The target is a bacterial four-helix bundle protein, and the binder is a 65-residue minibinder.

Target sequence: MGYYKDLLAFKKGYELAMEIFSISKRFPAEEKYSLIDQIRRSSRSVCTNLVEAYRRRRYKDYFISKLNDCETENAETQVWLDFSNDCKYITQEEYNHLSSKNDEVGKLIWYMINNPQKFS

Starting binder: MKLVKKLSFGKYYVYVVASRRSKKMERYYEKIKKKYGKFVRLHRRPNRYILFFFVPKNVKFKVED

Structure prediction before any mutation:
Amino acid sequence: MGYYKDLLAFKKGYELAMEIFSISKRFPAEEKYSLIDQIRRSSRSVCTNLVEAYRRRRYKDYFISKLNDCETENAETQVWLDFSNDCKYITQEEYNHLSSKNDEVGKLIWYMINNPQKFS
Amino acid sequence: MKLVKKLSFGKYYVYVVASRRSKKMERYYEKIKKKYGKFVRLHRRPNRYILFFFVPKNVKFKVED
């Protein structure tokens, strides 16, 4: 199917967003409207920006613009993972795992930015 | 420098700025790092640099070109 759920970046991004949702449930309630809200928002925004890029992929400037938004949200997710680890809300092993998955998503986004013809 | 977004996070604003110009961004990164060092992250991609930094809300600040 030539549809956004078949994009590897979306599959990996969605998987990561769900892992972040699950792990952030154990974060302290005081973070509900701060770190929890931010990390869930940024990781989910990667997914929604991929959908927007994919739906309009034949328009190269728009496609690249939305993928740059994805890259920004992916990088922001890493900032929030760093905070989560520094605050001891996740273990070093969990941090390494989530950071690795976030890096994989970032690499997939970068591939799309540099190979737009493969998706049009 | 282009301001991509400004977020509220506790007593800080989080600034997200981007540039395609590596030398200008590296100079800006060092400037911001000296002043706000604890919470500065530079994300480097070929052709695009994204800087995240936290500024206390009680500090007067604006992003420079």

The site is a largely helical surface with a hydrophobic middle, formed by the target's Ala75, Val79, Trp80 and Phe83, and acidic residues alongside, including Glu71, Glu73, Glu76 and Asp82. The starting binder lays its strands across it. Binder Phe9, Phe52 and Phe54 cover hydrophobic ground, while its Lys5, Arg41, Arg45 and Arg48 pair with the acids.

All structures and outcomes here are computed rather than measured, with each change in binding taken from how a structure prediction model rates the variant's interface.

## Positions 39, 41 and 43

The first variant combines Phe39Trp, Arg41His and His43Phe, for a predicted gain. In the binder's third strand, Phe43 keeps the histidine's contact with target Ala75 and also reaches Gln78 and Val79. His41 stays against Val79 but gives up the salt bridge to Asp82, and Trp39, in a loop, rests on Phe83 as before. Binder Arg45 trades its salt bridge to Glu71 for a hydrogen bond to Asn74.

Wider hydrophobic coverage may outweigh the lost charge pairs, though no single mutation can take the credit. All three enter the baseline, the best design so far.

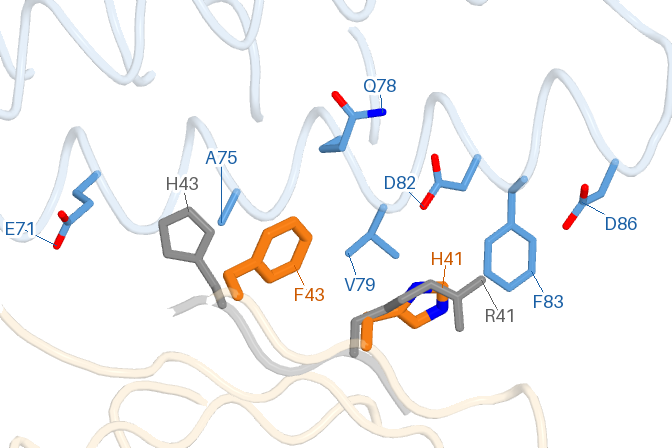
Arg41His and His43Phe near target Ala75, Gln78, Val79 and Asp82, with old side chains gray, new ones orange and target residues blue. Here and below, any dashes link polar atoms that lie close in one sampled model; the description keeps to bonds found in a majority of the models.

## Positions 43 and 52

Phe43Leu with Phe52Tyr scores far below the baseline, and the model cannot place the binder with confidence. Binder Phe43 and Phe52, on the third and fourth strands, both lay against target Ala75 and Val79. Leucine offers less surface and tyrosine brings a hydroxyl into a greasy patch, so either could be responsible.

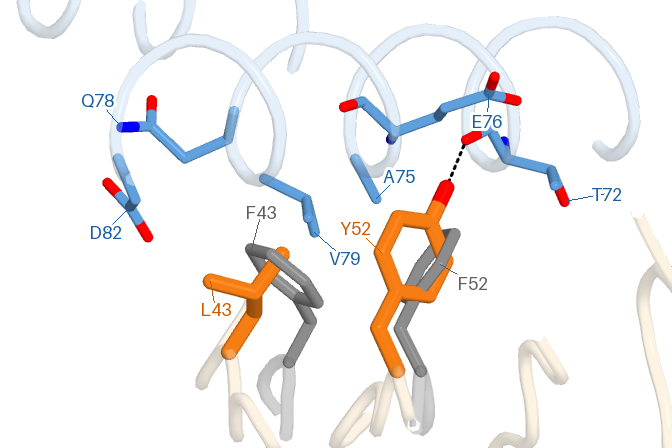
Phe43Leu and Phe52Tyr beside target Ala75, Glu76, Gln78 and Val79.

## Positions 39 and 46

Trp39Phe and Pro46Asn bring a large predicted loss, with no reliable pose. These binder loop residues had rested on target Phe83 and Trp110, respectively. Since the starting design already had Phe39, suspicion leans toward asparagine, which is more polar and flexible than proline, but the two are not tested apart.

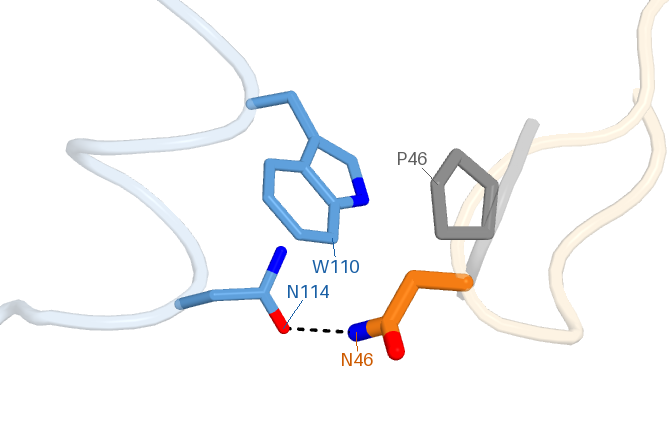
Pro46Asn near target Trp110 and Asn114.

## Positions 19 and 45

With Ser19Thr and Arg45Phe, predicted binding is improved. Position 19, in the binder's second strand, has no lasting target contact in either form. At 45, in the third strand, phenylalanine loses the hydrogen bond to target Asn74 but still lies along Glu71 and adds Ala75. Binder Ile50 shifts from Glu71 to Thr72.

A ring covering the small alanine is the likelier explanation, although an indirect effect of Thr19 is possible. Both mutations carry forward.

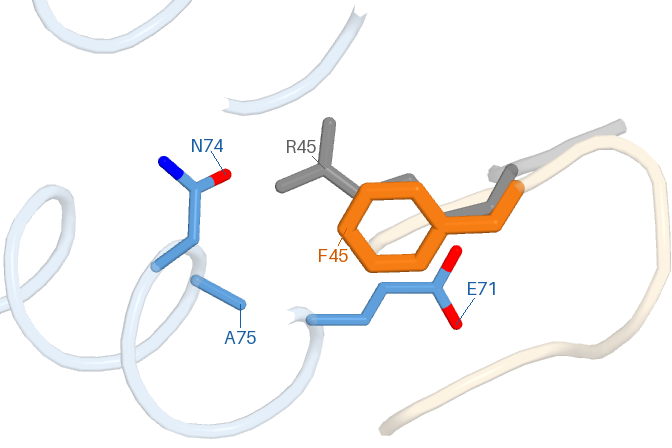
Arg45Phe beside target Glu71, Asn74 and Ala75.

## Position 10

Gly10Lys is predicted to diminish binding sharply, leaving the complex uncertain. The glycine sits in the binder loop just after Phe9 and has no steady hold on the target, so lost contacts do not explain the result. This loop, as it stands, may need glycine's backbone freedom.

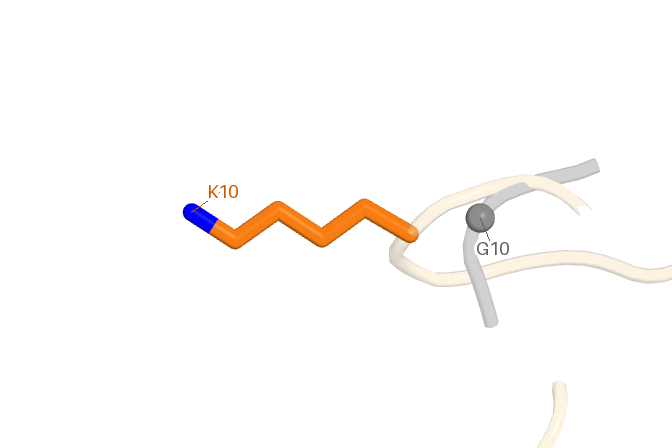
Gly10Lys, with no target residue close enough to be drawn.

## Position 21

Arg21Asp leaves predicted binding essentially unchanged. Neither side chain in this binder loop makes steady contact with the target, which probably explains why reversing the charge matters so little. Binder Ile50 slips off target Thr72 at no evident cost, and the baseline keeps Arg21.

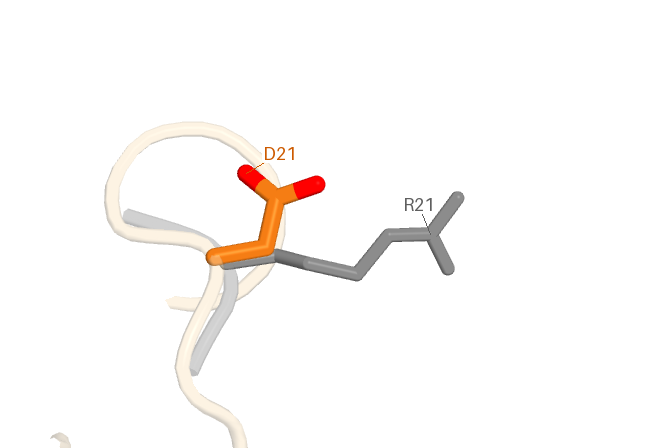
Arg21Asp, with no target residue within drawing range.

## Positions 4 and 11

Val4Leu together with Lys11Gly is computed to be favorable. In the binder's first strand, leucine only grazes target Thr72, as valine did, and loop position 11 stays free of steady contact. Farther off, binder Trp39 now also meets target Asp86.

The mutated residues' contacts offer no clear explanation, though glycine may let the loop settle more comfortably. The pair joins the baseline.

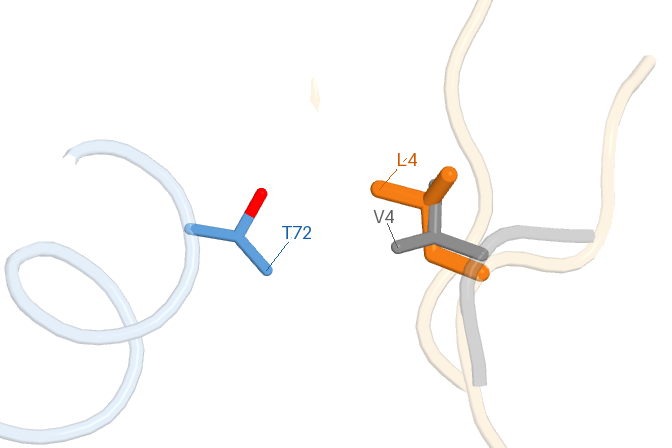
Val4Leu next to target Thr72.

## Positions 5, 43 and 52

Combining Lys5Phe, Phe43Trp and Phe52Leu produces a large predicted loss, and no dependable pose emerges. Binder Lys5, in the first strand, had formed salt bridges with target Glu73 and Glu76 despite lying near the target's positive Arg41. Phenylalanine cannot replace that pairing. Enlarging one ring over Ala75 and Val79 while removing the other may also spoil the fit.

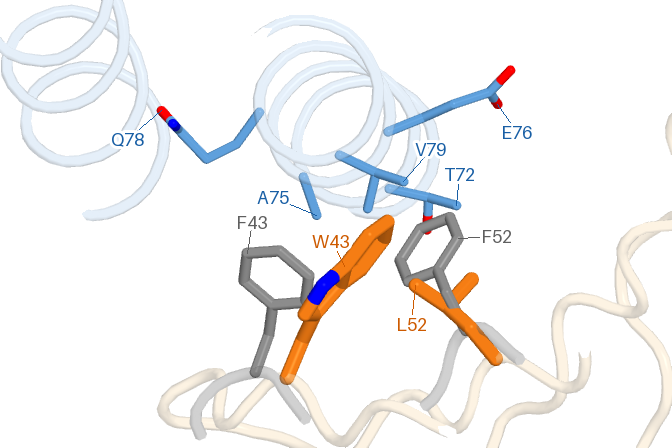
Phe43Trp and Phe52Leu, laid onto the earlier design's pose, near target Ala75, Glu76, Gln78 and Val79.

## Positions 9 and 43

Predicted binding is greatly reduced by Phe9Leu and Phe43Asn, and the binder's placement becomes doubtful. Its Phe9, in the first strand, had nestled among target Ser34, Leu35, Trp80 and Phe83. Leucine may fill that space less well, while asparagine at 43 offers a small polar group to Ala75 and Val79.

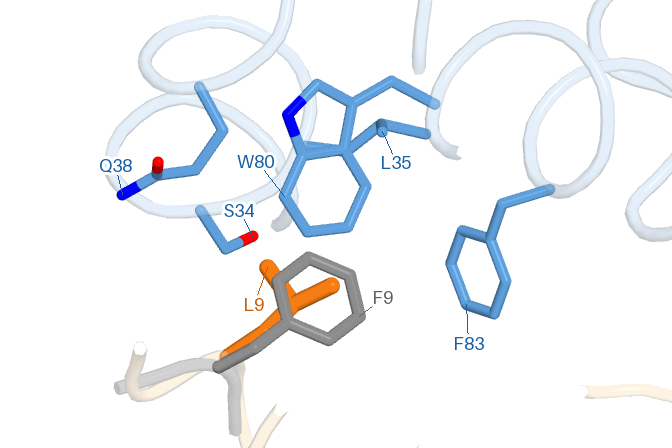
Phe9Leu among target Ser34, Leu35, Gln38, Trp80 and Phe83.

## Positions 9, 43 and 45

A variant carrying Phe9Met, Phe43Met and Phe45Val scores far below the baseline. There is no trustworthy pose to inspect, but the binder has lost rings that covered target Trp80, Val79 and Ala75. All the replacements are hydrophobic, which suggests that shape and size matter at one or more of these positions.

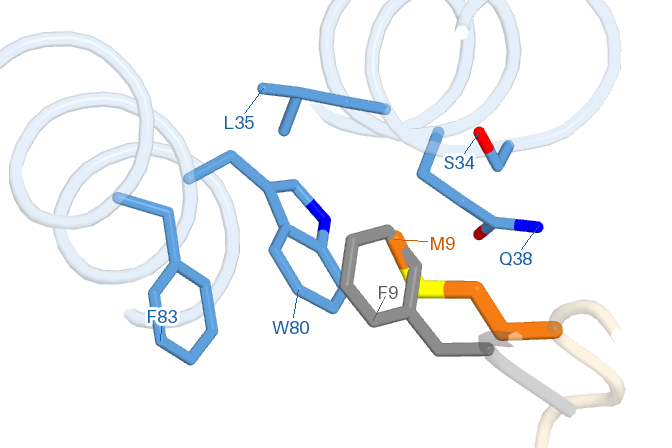
Phe9Met surrounded by target Ser34, Leu35, Gln38, Trp80 and Phe83.

## Positions 39 and 45

Trp39Phe paired with Phe45Val is computed to be strongly unfavorable, with no convincing arrangement of the chains. Binder Trp39 had touched target Phe83 and Asp86, and Phe45 had covered Glu71 and Ala75. Both side chains shrink, and valine in particular may lack the reach that arginine and phenylalanine had at 45.

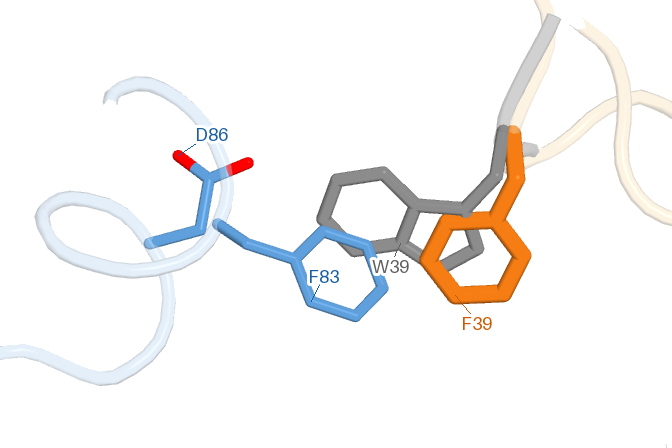
Trp39Phe near target Phe83 and Asp86.

## Positions 43, 46 and 54

Phe43Val, Pro46Trp and Phe54Trp are predicted to diminish binding severely, and the model settles on no clear pose. Binder Phe54, in the fourth strand, had sat against target Val79 and Trp80, and Pro46 against Trp110. Tryptophans could crowd those spots, while valine could leave a gap over Ala75 and Val79.

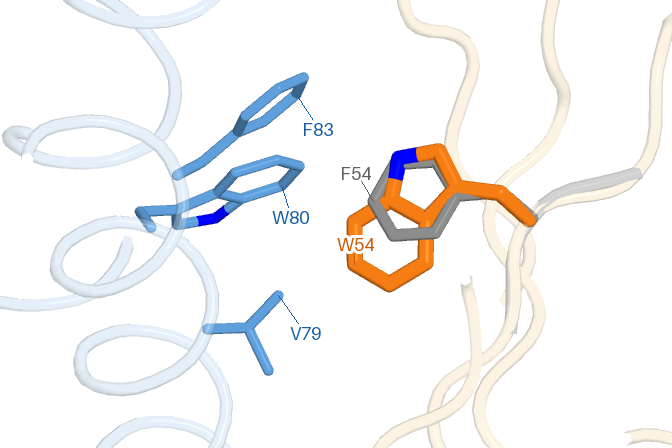
Phe54Trp, laid onto the earlier design's pose, beside target Val79, Trp80 and Phe83.

## Positions 48 and 52

For Arg48Gln with Phe52Val, the predicted loss is large and the pose unresolved. Binder Arg48, in the fourth strand, had lain against target Asn68, hydrogen bonding to its backbone and to Thr72 while forming a salt bridge with Glu71. Shorter, neutral glutamine is unlikely to reproduce that network. Valine also removes the ring that covered Ala75, Glu76 and Val79.

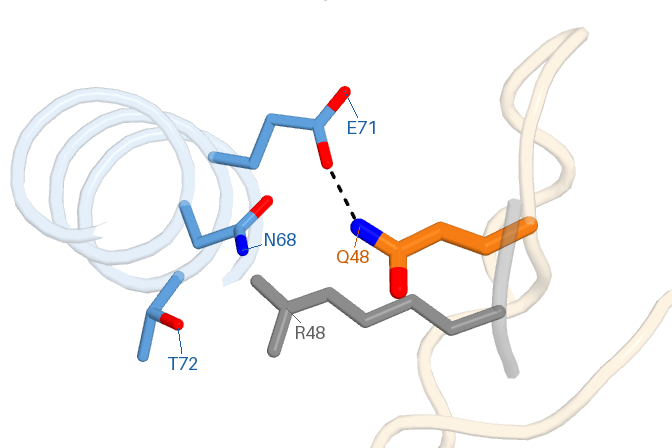
Arg48Gln facing target Asn68, Glu71 and Thr72.

## Positions 39, 43 and 45

Trp39Phe, Phe43Tyr and Phe45Glu together score far below the baseline, without a credible bound structure. Glutamate at binder position 45 would put negative charge beside target Glu71, a plausible source of repulsion. The hydroxyl added near Val79 and the smaller ring at Phe83 may contribute too.

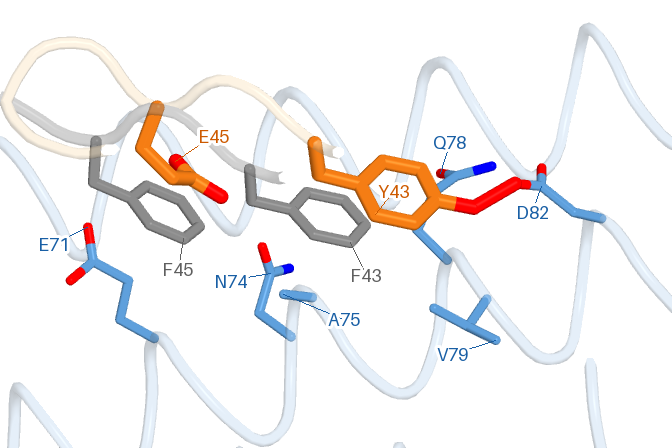
Phe43Tyr and Phe45Glu near target Glu71, Ala75, Gln78 and Val79.

## Positions 7 and 45

Predicted binding is reduced by Leu7Glu and Phe45Leu, though the binder keeps a pose. Leu7, in its first strand, had touched target Trp80. The glutamate loses that contact and sits near the like charge of Glu76. Leu45 still meets Glu71 but no longer Ala75, and binder Trp39 and Ile50 lose touch with Asp86 and Thr72. Repulsion and thinner packing could both play a part.

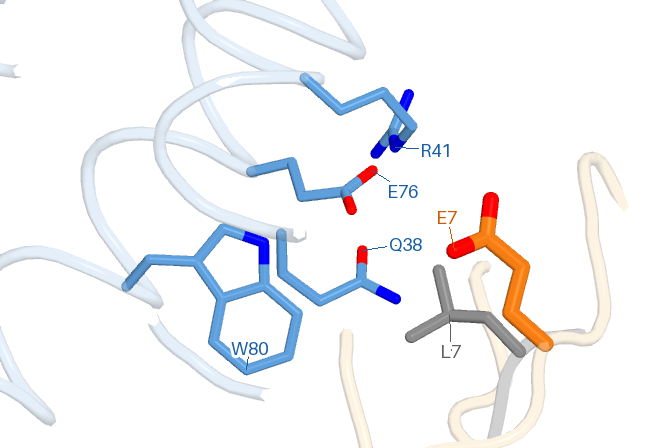
Leu7Glu near target Gln38, Arg41, Glu76 and Trp80.

## Positions 9, 43 and 50

Phe9Met, Phe43Ile and Ile50Tyr give a steep predicted loss, with the docking left uncertain. The binder again gives up its rings at target Trp80 and Val79. In its fourth strand, a bulky tyrosine replaces the isoleucine that touched Thr72, so both missing packing and crowding are possible causes.

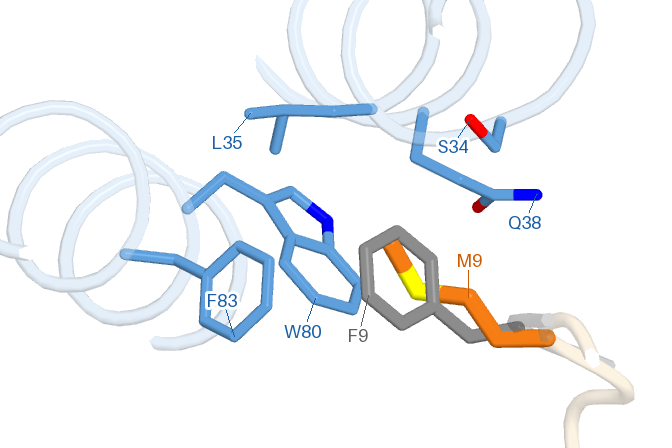
Phe9Met beside target Ser34, Leu35, Gln38, Trp80 and Phe83.

## Position 48

On its own, Arg48Glu is computed to be highly unfavorable, and confidence in the pose disappears. Glutamate cannot donate the hydrogen bonds that binder Arg48 made to target Asn68 and Thr72, and it would face Glu71 with the same charge. This single mutation is direct evidence that the position matters to the prediction.

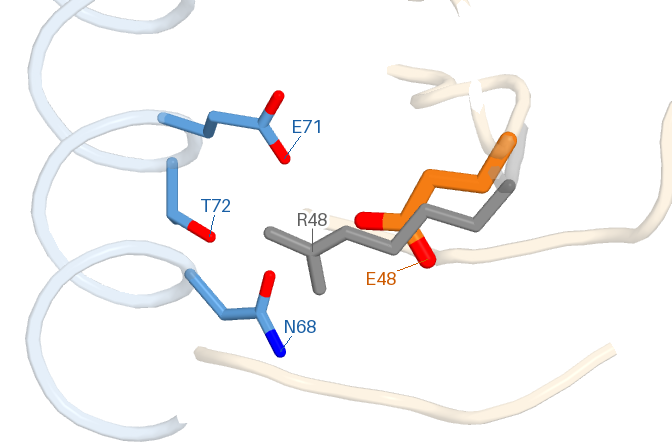
Arg48Glu opposite target Asn68, Glu71 and Thr72.

## Position 10 again

Gly10Lys, made on the current baseline, is predicted to boost binding. Where glycine had no steady contact, the binder's lysine forms a salt bridge with target Glu31 and leans on Ser34. Binder Trp39 and Ile50 let go of Asp86 and Thr72, yet the variant becomes the baseline.

The same mutation caused a large predicted loss before, and only Val4Leu and Lys11Gly have been added since. One reasonable inference is that glycine at 11 now supplies the loop's flexibility, freeing position 10 to reach for the acid.

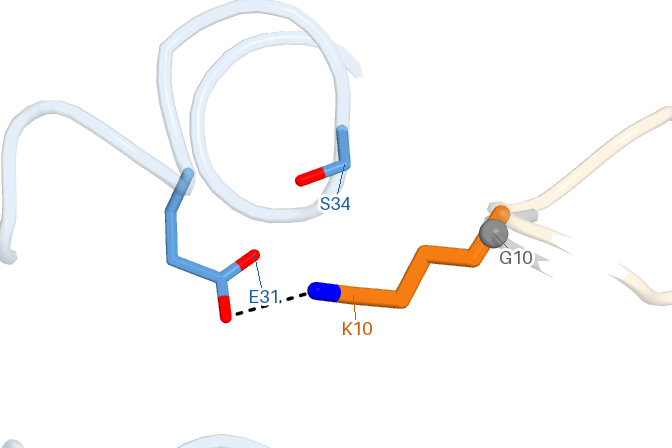
Gly10Lys beside target Glu31 and Ser34.

## The resulting design

The best design overall carries Val4Leu, Gly10Lys, Lys11Gly, Ser19Thr, Phe39Trp, Arg41His, His43Phe and Arg45Phe. It scores far above the start, and its predicted interface is confident.

Final binder: MKLLKKLSFKGYYVYVVATRRSKKMERYYEKIKKKYGKWVHLFRFPNRYILFFFVPKNVKFKVED

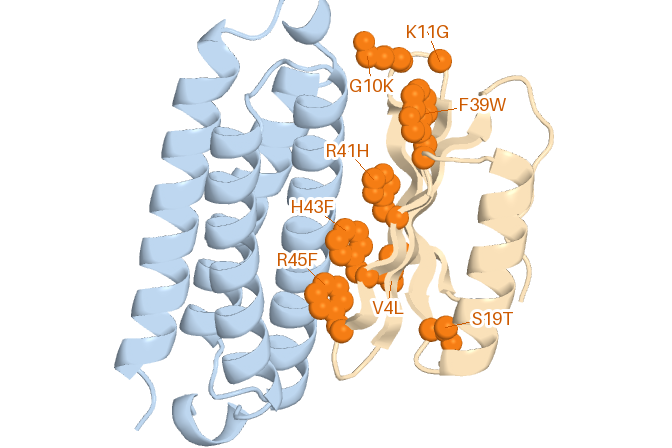
The whole final complex, with the target pale blue, the binder pale orange and side chains that differ from the start as orange spheres.

## What this target wants

The predictions favor a broad aromatic face over the target's hydrophobic middle. Binder Phe9 sits against Leu35, Trp80 and Phe83, while Phe43, Phe45, Phe52 and Phe54 cover the stretch from Glu71 to Trp80. Trp39 on target Phe83 and Pro46 on Trp110 complete the surface. These residues were only changed in combinations, so the evidence is firmer for the group than for any member.

Around that face, the predictions favor positive side chains that reach the target's acids: Arg48 at Glu71, where it also hydrogen bonds to Asn68 and Thr72, Lys5 at Glu73 and Glu76, and Lys10 at Glu31, apparently provided a glycine follows it. Not every salt bridge is needed, since those from binder positions 41 and 45 were lost along with a predicted gain.

They disfavor glutamate near target Glu71 or Glu76, most clearly at binder position 48. They also disfavor variants that swap the interface phenylalanines for smaller, more polar or bulkier residues, and a binder loop with glycine at neither 10 nor 11.